# A nanobody against outer envelope pore protein 21A

Let us begin with a lysine. It sat on a strand of our target, chloroplastic outer envelope pore protein 21A from flowering plants, where two of the nanobody's binding loops converged.

The target sequence: METSLRYATNSRSLKIHAKEKFPVNSKTRLQLHGELDTGAGVPSYFCAMIRYFFHEASTNLGVGLHYDKREKLRCLVRGKKKFPVITDEVVTFNIKGRCDFDQDLVQRNAKGAAEFDWNIWKFQKDQDLRLRIGYEMFEKVPYMQIRENNWTFNTNLKGKWNVRYDL

The starting nanobody: QVQLQESGGGLVQAGGSLRLSCAASGFTFSNFIMGWYRQAPGKEREFVAAIAYNGSADYADSVKGRFTISRDNAKNTVYLQMNSLKPEDTAVYYCAALGDDDDDDIEYWGQGTQVTVSS

Predicted starting complex, target first:
């Protein structure tokens, strides 16, 4: 079980996130994840997803179910494709998308983004650094991510940010 | 804390064999599909093989029948047995714990090991 601590500007409480991954075969993975809101002492959401990996195309697709108290049950679909930009793998380009549907299969949300990842190789074996700059097409907002070892920081130009620490 | 350490690369004559190893630590080995990728000079990184915890494997068409991926779950180690090597197999070979690098799905890569196949 992978666990993390999370804090975001749209919430005023620390959250505990847990994720479990079950590789079914070399191309398919079942995953479960959810969050507990430590301020309210209740679960924030639960999600179950099946991921399928097209290894030669560096592409994956996922379908899943997401539940929370406010929006109830939703079906989600997502996909991501990676394009290597430079032969030494320092920079990659990604396109990704996600759609959420309610129980009547009406689209409730859509996200689409293009992003560049700059993967700075370990200077020492125990150090990992990644910079990500992207653009979310539906909200029309640039965003950035910095990851250093167990820490991940995300921000965008609309003033939203979040921090994650992988336990 | 996560580490993927490749070994076993080197120089070999065409038609020869080589076995790569990848020792993994710092994550739950059973939760990851493990894979091998390679990158030749001037080319993009390409998929070679992947293996799930239960031994289910998949291969790129260019290596089917010549390469075998395996894993030793007791040692948290993945292997790539490369037989009938060709000069076209010359590349840096990378071990990976596969994901898509979103909020919840970190992908890990090794440093790579050079394989050179001479005629």
């Amino acid at each position: 079980m992978e666990t993390s601590l999370r804090y975001a500007t749209n919430s005023r409480s620390l959250k505990i996130h847990a994720k479990e991954k079950f590789p079914v075969n070399s191309k398919t993975r079942l995953q479960l994840h959810g969050e507990l809101d430590t301020g309210a002492g209740v679960p924030s959401y639960f999600c179950a997803m099946i991921r399928y990996f097209f290894h030669e195309a560096s592409t994956n697709l996922g379908v899943g179910l997401h539940y929370d108290k406010r929006e109830k049950l939703r079906c989600l679909v997502r996909g991501k494709k990676k394009f290597p930009v430079i032969t030494d793998e320092v920079v990659t380009f990604n396109i990704k998308g996600r759609c959420d549907f309610d129980q009547d299969l009406v689209q409730r949300n859509a996200k689409g983004a293009a992003e560049f990842d700059w993967n700075i190789w370990k200077f020492q074996k125990d150090q990992d650094l990644r910079l990500r700059i992207g653009y979310e097409m539906f909200e029309k907002v640039p965003y950035m991510q910095i990851r250093e070892n167990n820490w991940t920081f995300n921000t965008n130009l609309k003033g939203k940010w979040n921090v994650r620490y992988d336990l | 804390q996560v580490q993927l350490q490749e070994s076993g690369g080197g120089l070999v004559q065409a038609g020869g064999s080589l076995r790569l190893s990848c020792a993994a630590s710092g994550f739950t080995f059973s939760n990851f599909i493990m894979g091998w990728y390679r990158q030749a000079p001037g080319k993009e990184r390409e998929f070679v093989a992947a293996i799930a915890y239960n031994g289910s494997a998949d291969y790129a068409d260019s290596v089917k029948g010549r390469f075998t991926i395996s894993r030793d779950n007791a040692k948290n180690t993945v292997y790539l047995q490369m037989n009938s090597l060709k000069p076209e197999d010359t590349a840096v070979y990378y071990c990976a714990a596969l994901g898509d690098d979103d909020d919840d799905d970190i992908e890990y890569w090794g440093q790579g090991t050079q394989v050179t196949v001479s005629s």

Every structure here was modeled, so take each effect on binding as a prediction rather than a measurement. Residues were numbered sequentially along each chain, not by an antibody scheme.

That lysine was the target's K21, part of a surface rich in positive charge. Facing this surface, the binder's CDR3 carried an unbroken run of aspartates, D100 to D105, while CDR2 lay along target V24 to K27.

## N54→L and S56→Y

Once N54→L and S56→Y were introduced into CDR2, the binder was predicted to bind far more loosely. Both original side chains had hydrogen-bonded to the target backbone, at V24 and S26 respectively. Bulkier replacements may not have fitted, but the mutant could not be placed reliably enough to tell.

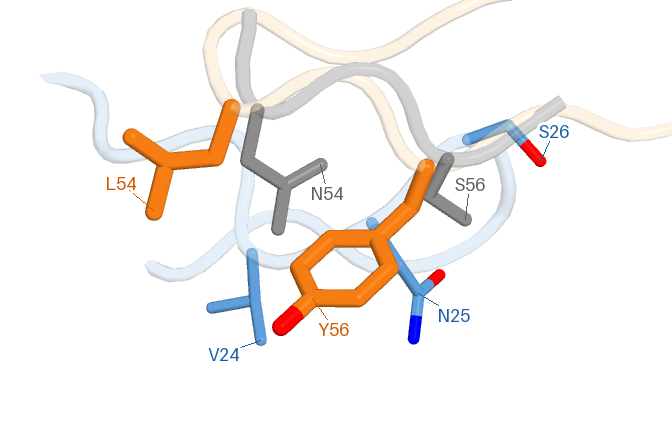
N54→L and S56→Y beside target V24, N25 and S26, with old side chains gray, new ones orange and target residues blue. Only one of the repeated predictions is pictured each time, with dashes for its possible hydrogen bonds; the text follows the consensus of the predictions, so the two can differ.

## A50→T and D103→Q

According to the prediction, A50→T with D103→Q made the binder far worse at holding the target. A50 in CDR2 had rested against target H55, and D103 in CDR3 had made a backbone hydrogen bond with target R164. No trustworthy arrangement emerged to explain the loss.

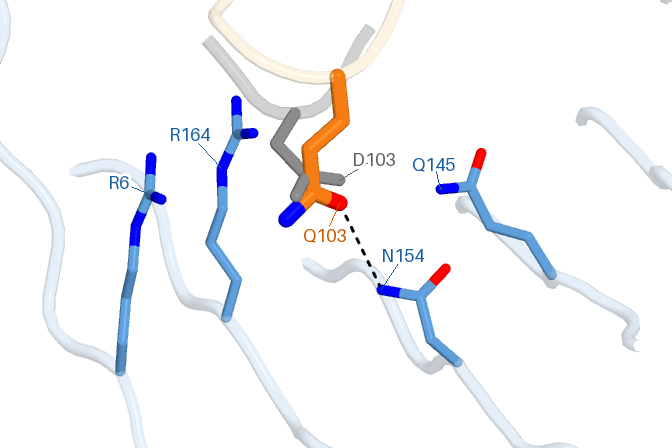
D103→Q near target R6, Q145, N154 and R164.

## E107→D

Next came E107→D in CDR3, and predicted binding was greatly enhanced. Both acids formed a salt bridge with target K82, but aspartate is one methylene shorter, and the binder shifted. Its G99 and D100 gained backbone hydrogen bonds with target K21 and R29 respectively, and D100 also paired with K82, while binder N31 and F32 eased off K21.

Perhaps the shorter tether seated the acidic loop better. This mutant became the best design so far.

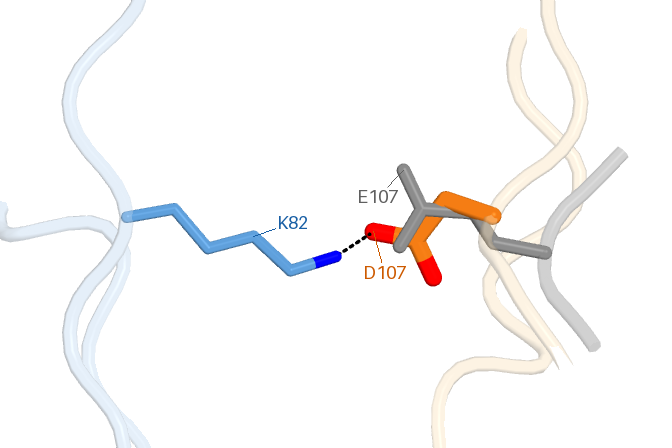
E107→D beside target K82.

## I106→T

With I106→T in CDR3, the modeled binder held on far more loosely. Isoleucine had lain against target R130; threonine kept that contact and even added a hydrogen bond. Elsewhere, however, binder D100 lost its salt bridge with target K80. The larger, nonpolar side chain may have positioned the loop better.

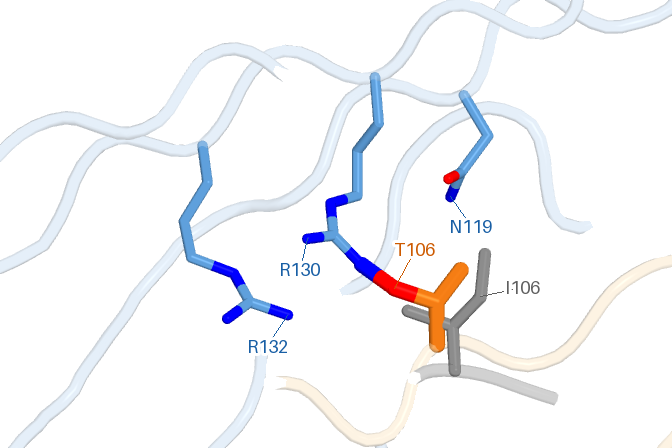
I106→T among target N119, R130 and R132.

## A57→S

By the prediction, A57→S left the binder about as good at holding the target as before. Either side chain at this CDR2 position only grazed target S26, so the added hydroxyl probably had little to do. Alanine stayed.

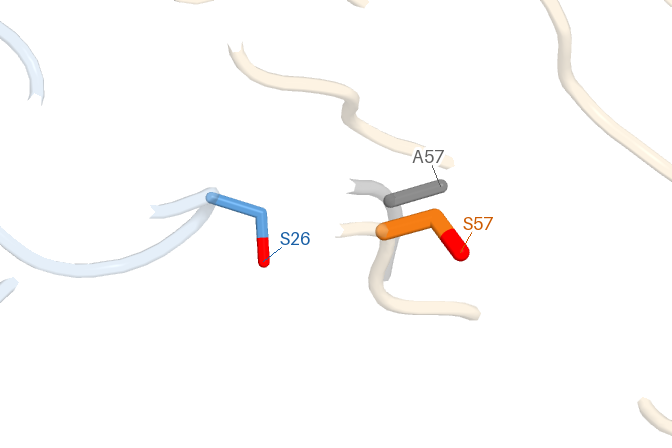
A57→S beside target S26.

## D103→S and D105→Y

Here D103→S and D105→Y were examined in CDR3, and computed binding was sharply diminished. D103 had formed salt bridges with target R6, K19 and R164, whereas serine only hydrogen-bonded to K19. D105 had paired with target K19 and K21, whereas tyrosine leaned on R164. Removing both charges from so basic a neighborhood was plausibly too costly.

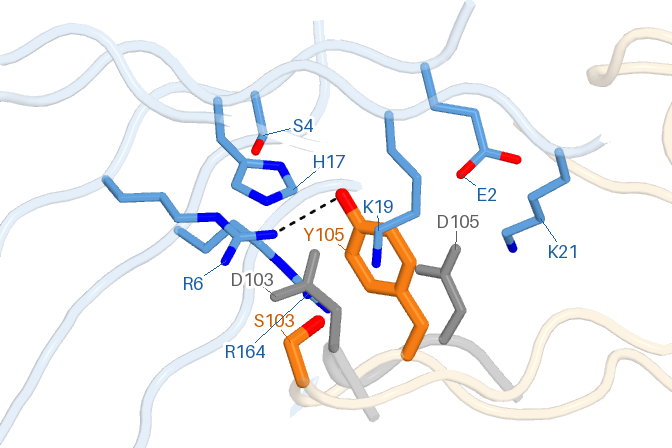
D103→S and D105→Y near target R6, K19, K21 and R164.

## A57→S and D101→E

Once A57→S and D101→E were combined, the expected binding was far looser. Position 57 still just brushed target S26. In CDR3, however, D101 had paired with target K19 and K21, and the longer glutamate went instead to K80 and K96, close to the like charge of target E115. Since A57→S alone had been neutral, suspicion fell on the glutamate.

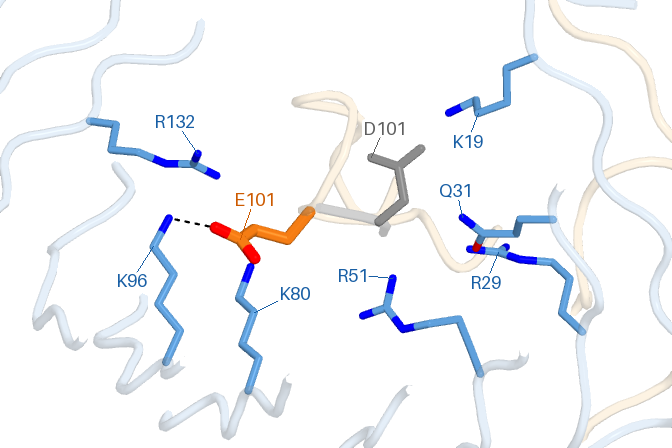
D101→E with target K19, K80 and K96 among the surrounding residues.

## L98→Q

The prediction had L98→Q, in CDR3, making the binder much worse at gripping the target. Glutamine preserved leucine's backbone hydrogen bond with target R29, touched F53 and hydrogen-bonded to H55. Yet binder S56 and D61 lost their hydrogen bonds with target S26 and E56. The local gains apparently came at the expense of the wider fit.

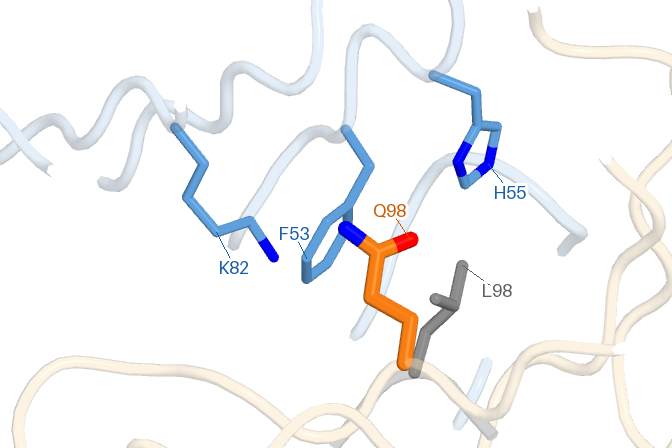
L98→Q near target F53, H55 and K82.

## S30→R and I33→T

The CDR1 pair S30→R and I33→T followed, and predicted binding fell steeply. S30 had skimmed target P23, and arginine found no lasting partner. I33 had nestled against target P23 and S26, while threonine made only glancing contacts. Lost nonpolar packing was a reasonable explanation, though neither mutation was tested alone.

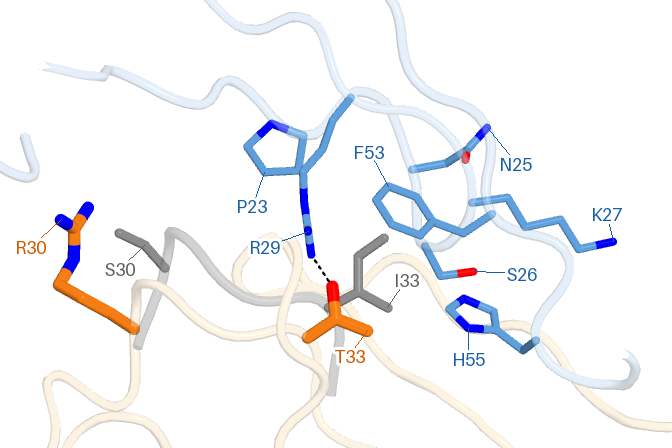
S30→R and I33→T near target P23, S26, F53 and H55.

## A57→Q and G99→D

With A57→Q in CDR2 and G99→D in CDR3, the binder was computed to bind far more weakly. Q57 gained a backbone hydrogen bond with target S26. D99 kept glycine's backbone bond with target K21 and added a salt bridge, but it also approached the acidic target E2, and binder D103 lost its pairing with target R164. Repulsion or lost glycine flexibility could have contributed.

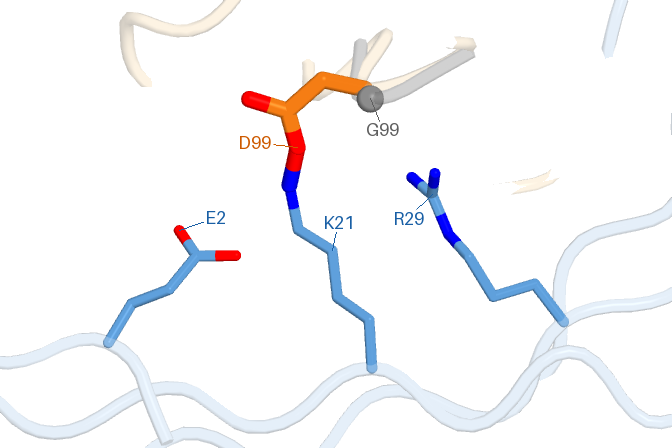
G99→D among target E2, K21 and R29.

## N31→K and I106→E

According to the prediction, N31→K with I106→E left the binder far worse at holding on. In CDR1, lysine, like asparagine, scarcely reached the target, and in CDR3 glutamate still lay against target R130. Those contacts explained little, although binder I33 did slip off target P23.

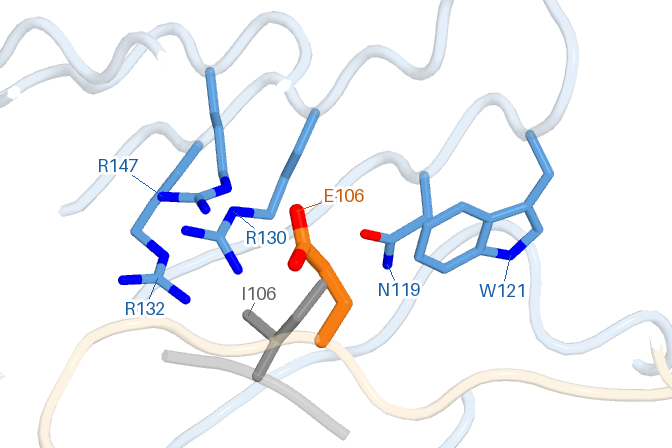
I106→E near target W121, R130, R132 and R147.

## D101→E

Here D101→E was examined alone, and modeled binding was greatly diminished. The acid again abandoned target K19 and K21, this time for K80 and K82, and binder G99 and D100 lost their backbone bonds with target K21 and R29. The charge was unchanged, so reach seemed to be what mattered.

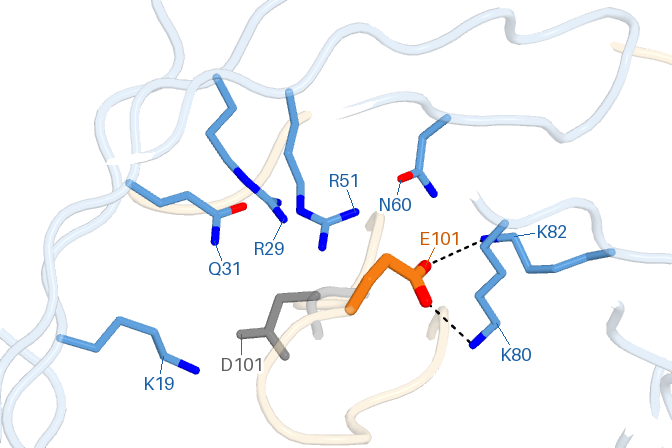
D101→E with target K19, R29, K80 and K82.

## D102→E and D103→S

Once D102→E and D103→S were in place, the binder was predicted to bind more loosely. D102 had formed salt bridges with target R51 and R78, which glutamate hardly reached. Serine gave up the bridges of D103 to target R6, K19 and R164. This stretch of CDR3 seemed to have disengaged without finding new partners.

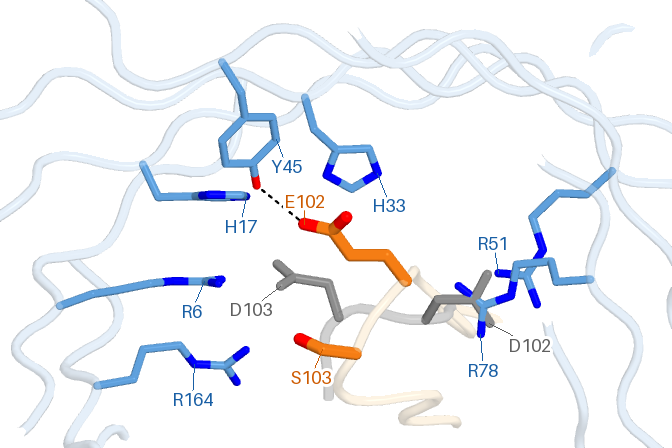
D102→E and D103→S near target R6, R51, R78 and R164.

## N31→Y

In the prediction, N31→Y made the binder worse at holding the target. Where asparagine had made only faint contact, the ring spread over target M1, E2, E20 and K21 and added hydrogen bonds. But binder I33 left target P23, and binder S56 and D61 lost hydrogen bonds. Accommodating the ring in CDR1 may have displaced them.

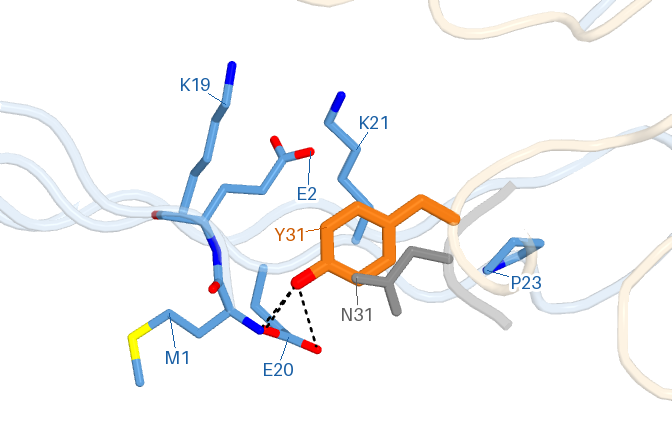
N31→Y beside target M1, E2, E20 and K21.

## N31→E and N54→S

Next came N31→E with N54→S, and predicted binding was enhanced. In CDR1, E31 hydrogen-bonded to the backbone of target M1 and settled against K21, despite the nearby target acids E2 and E20. In CDR2, serine surrendered asparagine's bond to target V24.

The contacts pointed toward the glutamate, but the mutations were never separated. Both joined E107→D in the best design so far.

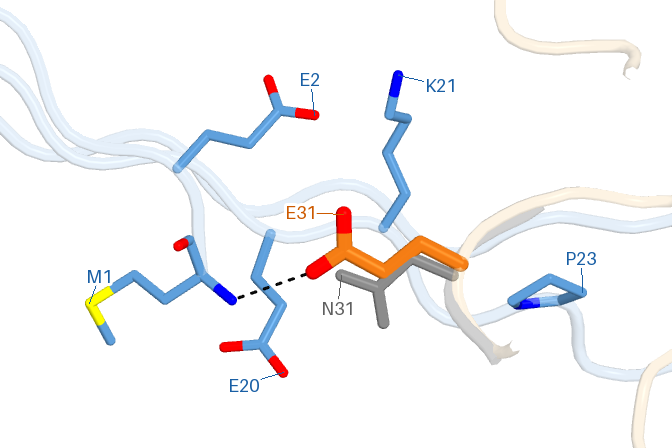
N31→E beside target M1, E2, E20 and K21.

## D102→Q and Y108→R

With D102→Q and Y108→R in CDR3, the modeled binder bound more loosely. Y108 had lacked a stable partner, and arginine found target W121 and a salt bridge with D128. Glutamine, however, exchanged the bridges of D102 with target R51, R78 and K80 for a backbone bond with K19. That loss probably outweighed the gain.

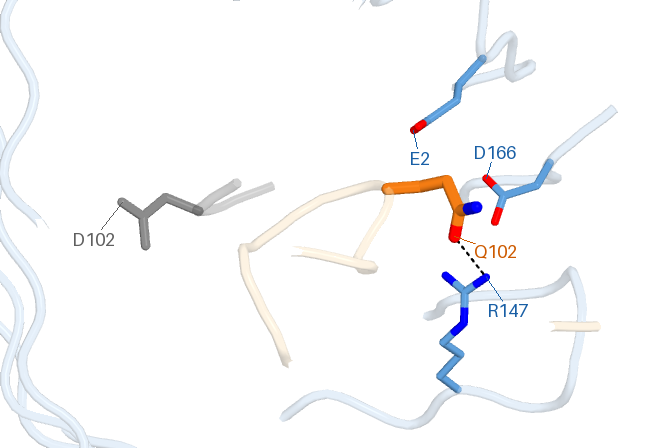
D102→Q, with the old binder laid onto the new pose, near target E2, R147 and D166.

## S30→K and D103→W

According to the prediction, S30→K with D103→W made the binder better at holding the target. In CDR1, position 30 still only skimmed target P23. In CDR3, tryptophan left the aspartate's partners, target R6, K19 and R164, and lay across K96, G97, R98 and K111. The long side chains of lysine and arginine can make a good bed for an aromatic ring.

Meanwhile, binder D102 and D105 between them covered the abandoned charges, which may have made the exchange affordable. Both mutations were carried forward, their separate shares unknown.

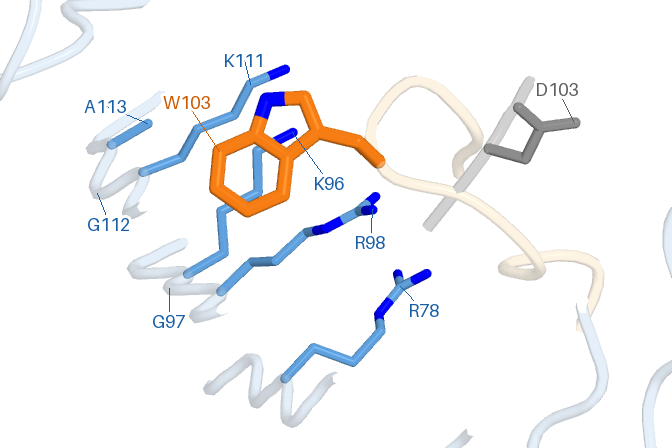
D103→W, with the old binder laid onto the new pose, near target K96, G97, R98 and K111.

## D102→S and D105→G

Here D102→S and D105→G were examined, and expected binding was greatly diminished. D102 had paired with target R6 and R164, and D105 with K19 and R164. Serine made only fleeting contacts, and glycine kept just a backbone bond with target R132. CDR3 had probably lost electrostatic anchors that nothing replaced.

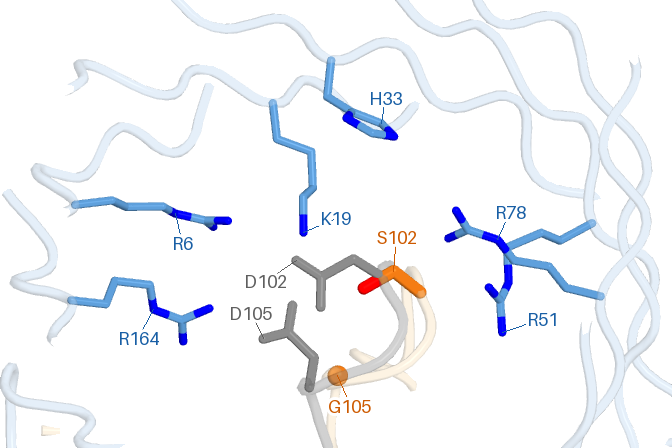
D102→S and D105→G near target R6, K19, R78 and R164.

## What this target wanted

The best design overall carried S30→K, N31→E, N54→S, D103→W and E107→D, and was predicted to bind far better than the start.

Its sequence: QVQLQESGGGLVQAGGSLRLSCAASGFTFKEFIMGWYRQAPGKEREFVAAIAYSGSADYADSVKGRFTISRDNAKNTVYLQMNSLKPEDTAVYYCAALGDDDWDDIDYWGQGTQVTVSS

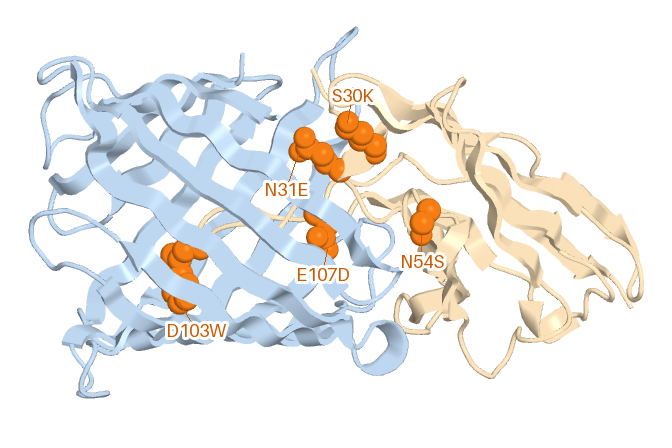
The whole final complex, with the target pale blue, the binder pale orange and side chains that differ from the start as orange spheres.

So what should we take away? The predictions favored an acidic CDR3 with short side chains. Binder D100 met target R78 and K80, D101 met K19 and K21, D102 and D105 shared R164, and D107 met K82. At 101 and 107, single mutations put aspartate far ahead of glutamate.

They also favored packing around those charges: tryptophan at 103 against target K96 to R98, isoleucine at 106 against R130, leucine at 98 by F53, and isoleucine at 33 on P23. Glutamate at 31 sat against target K21, and a small serine at 56 bonded to the backbone of target S26. The evidence for W103, I33, E31 and S56 came only from paired mutations.

The predictions disfavored polar replacements at 98 and 106, tyrosine at 31, bulky residues at 54 and 56 together, and every pair that replaced D102 or D105. Above all, new local contacts were no guarantee: several mutants gained them, lost others across the interface, and were predicted to bind worse.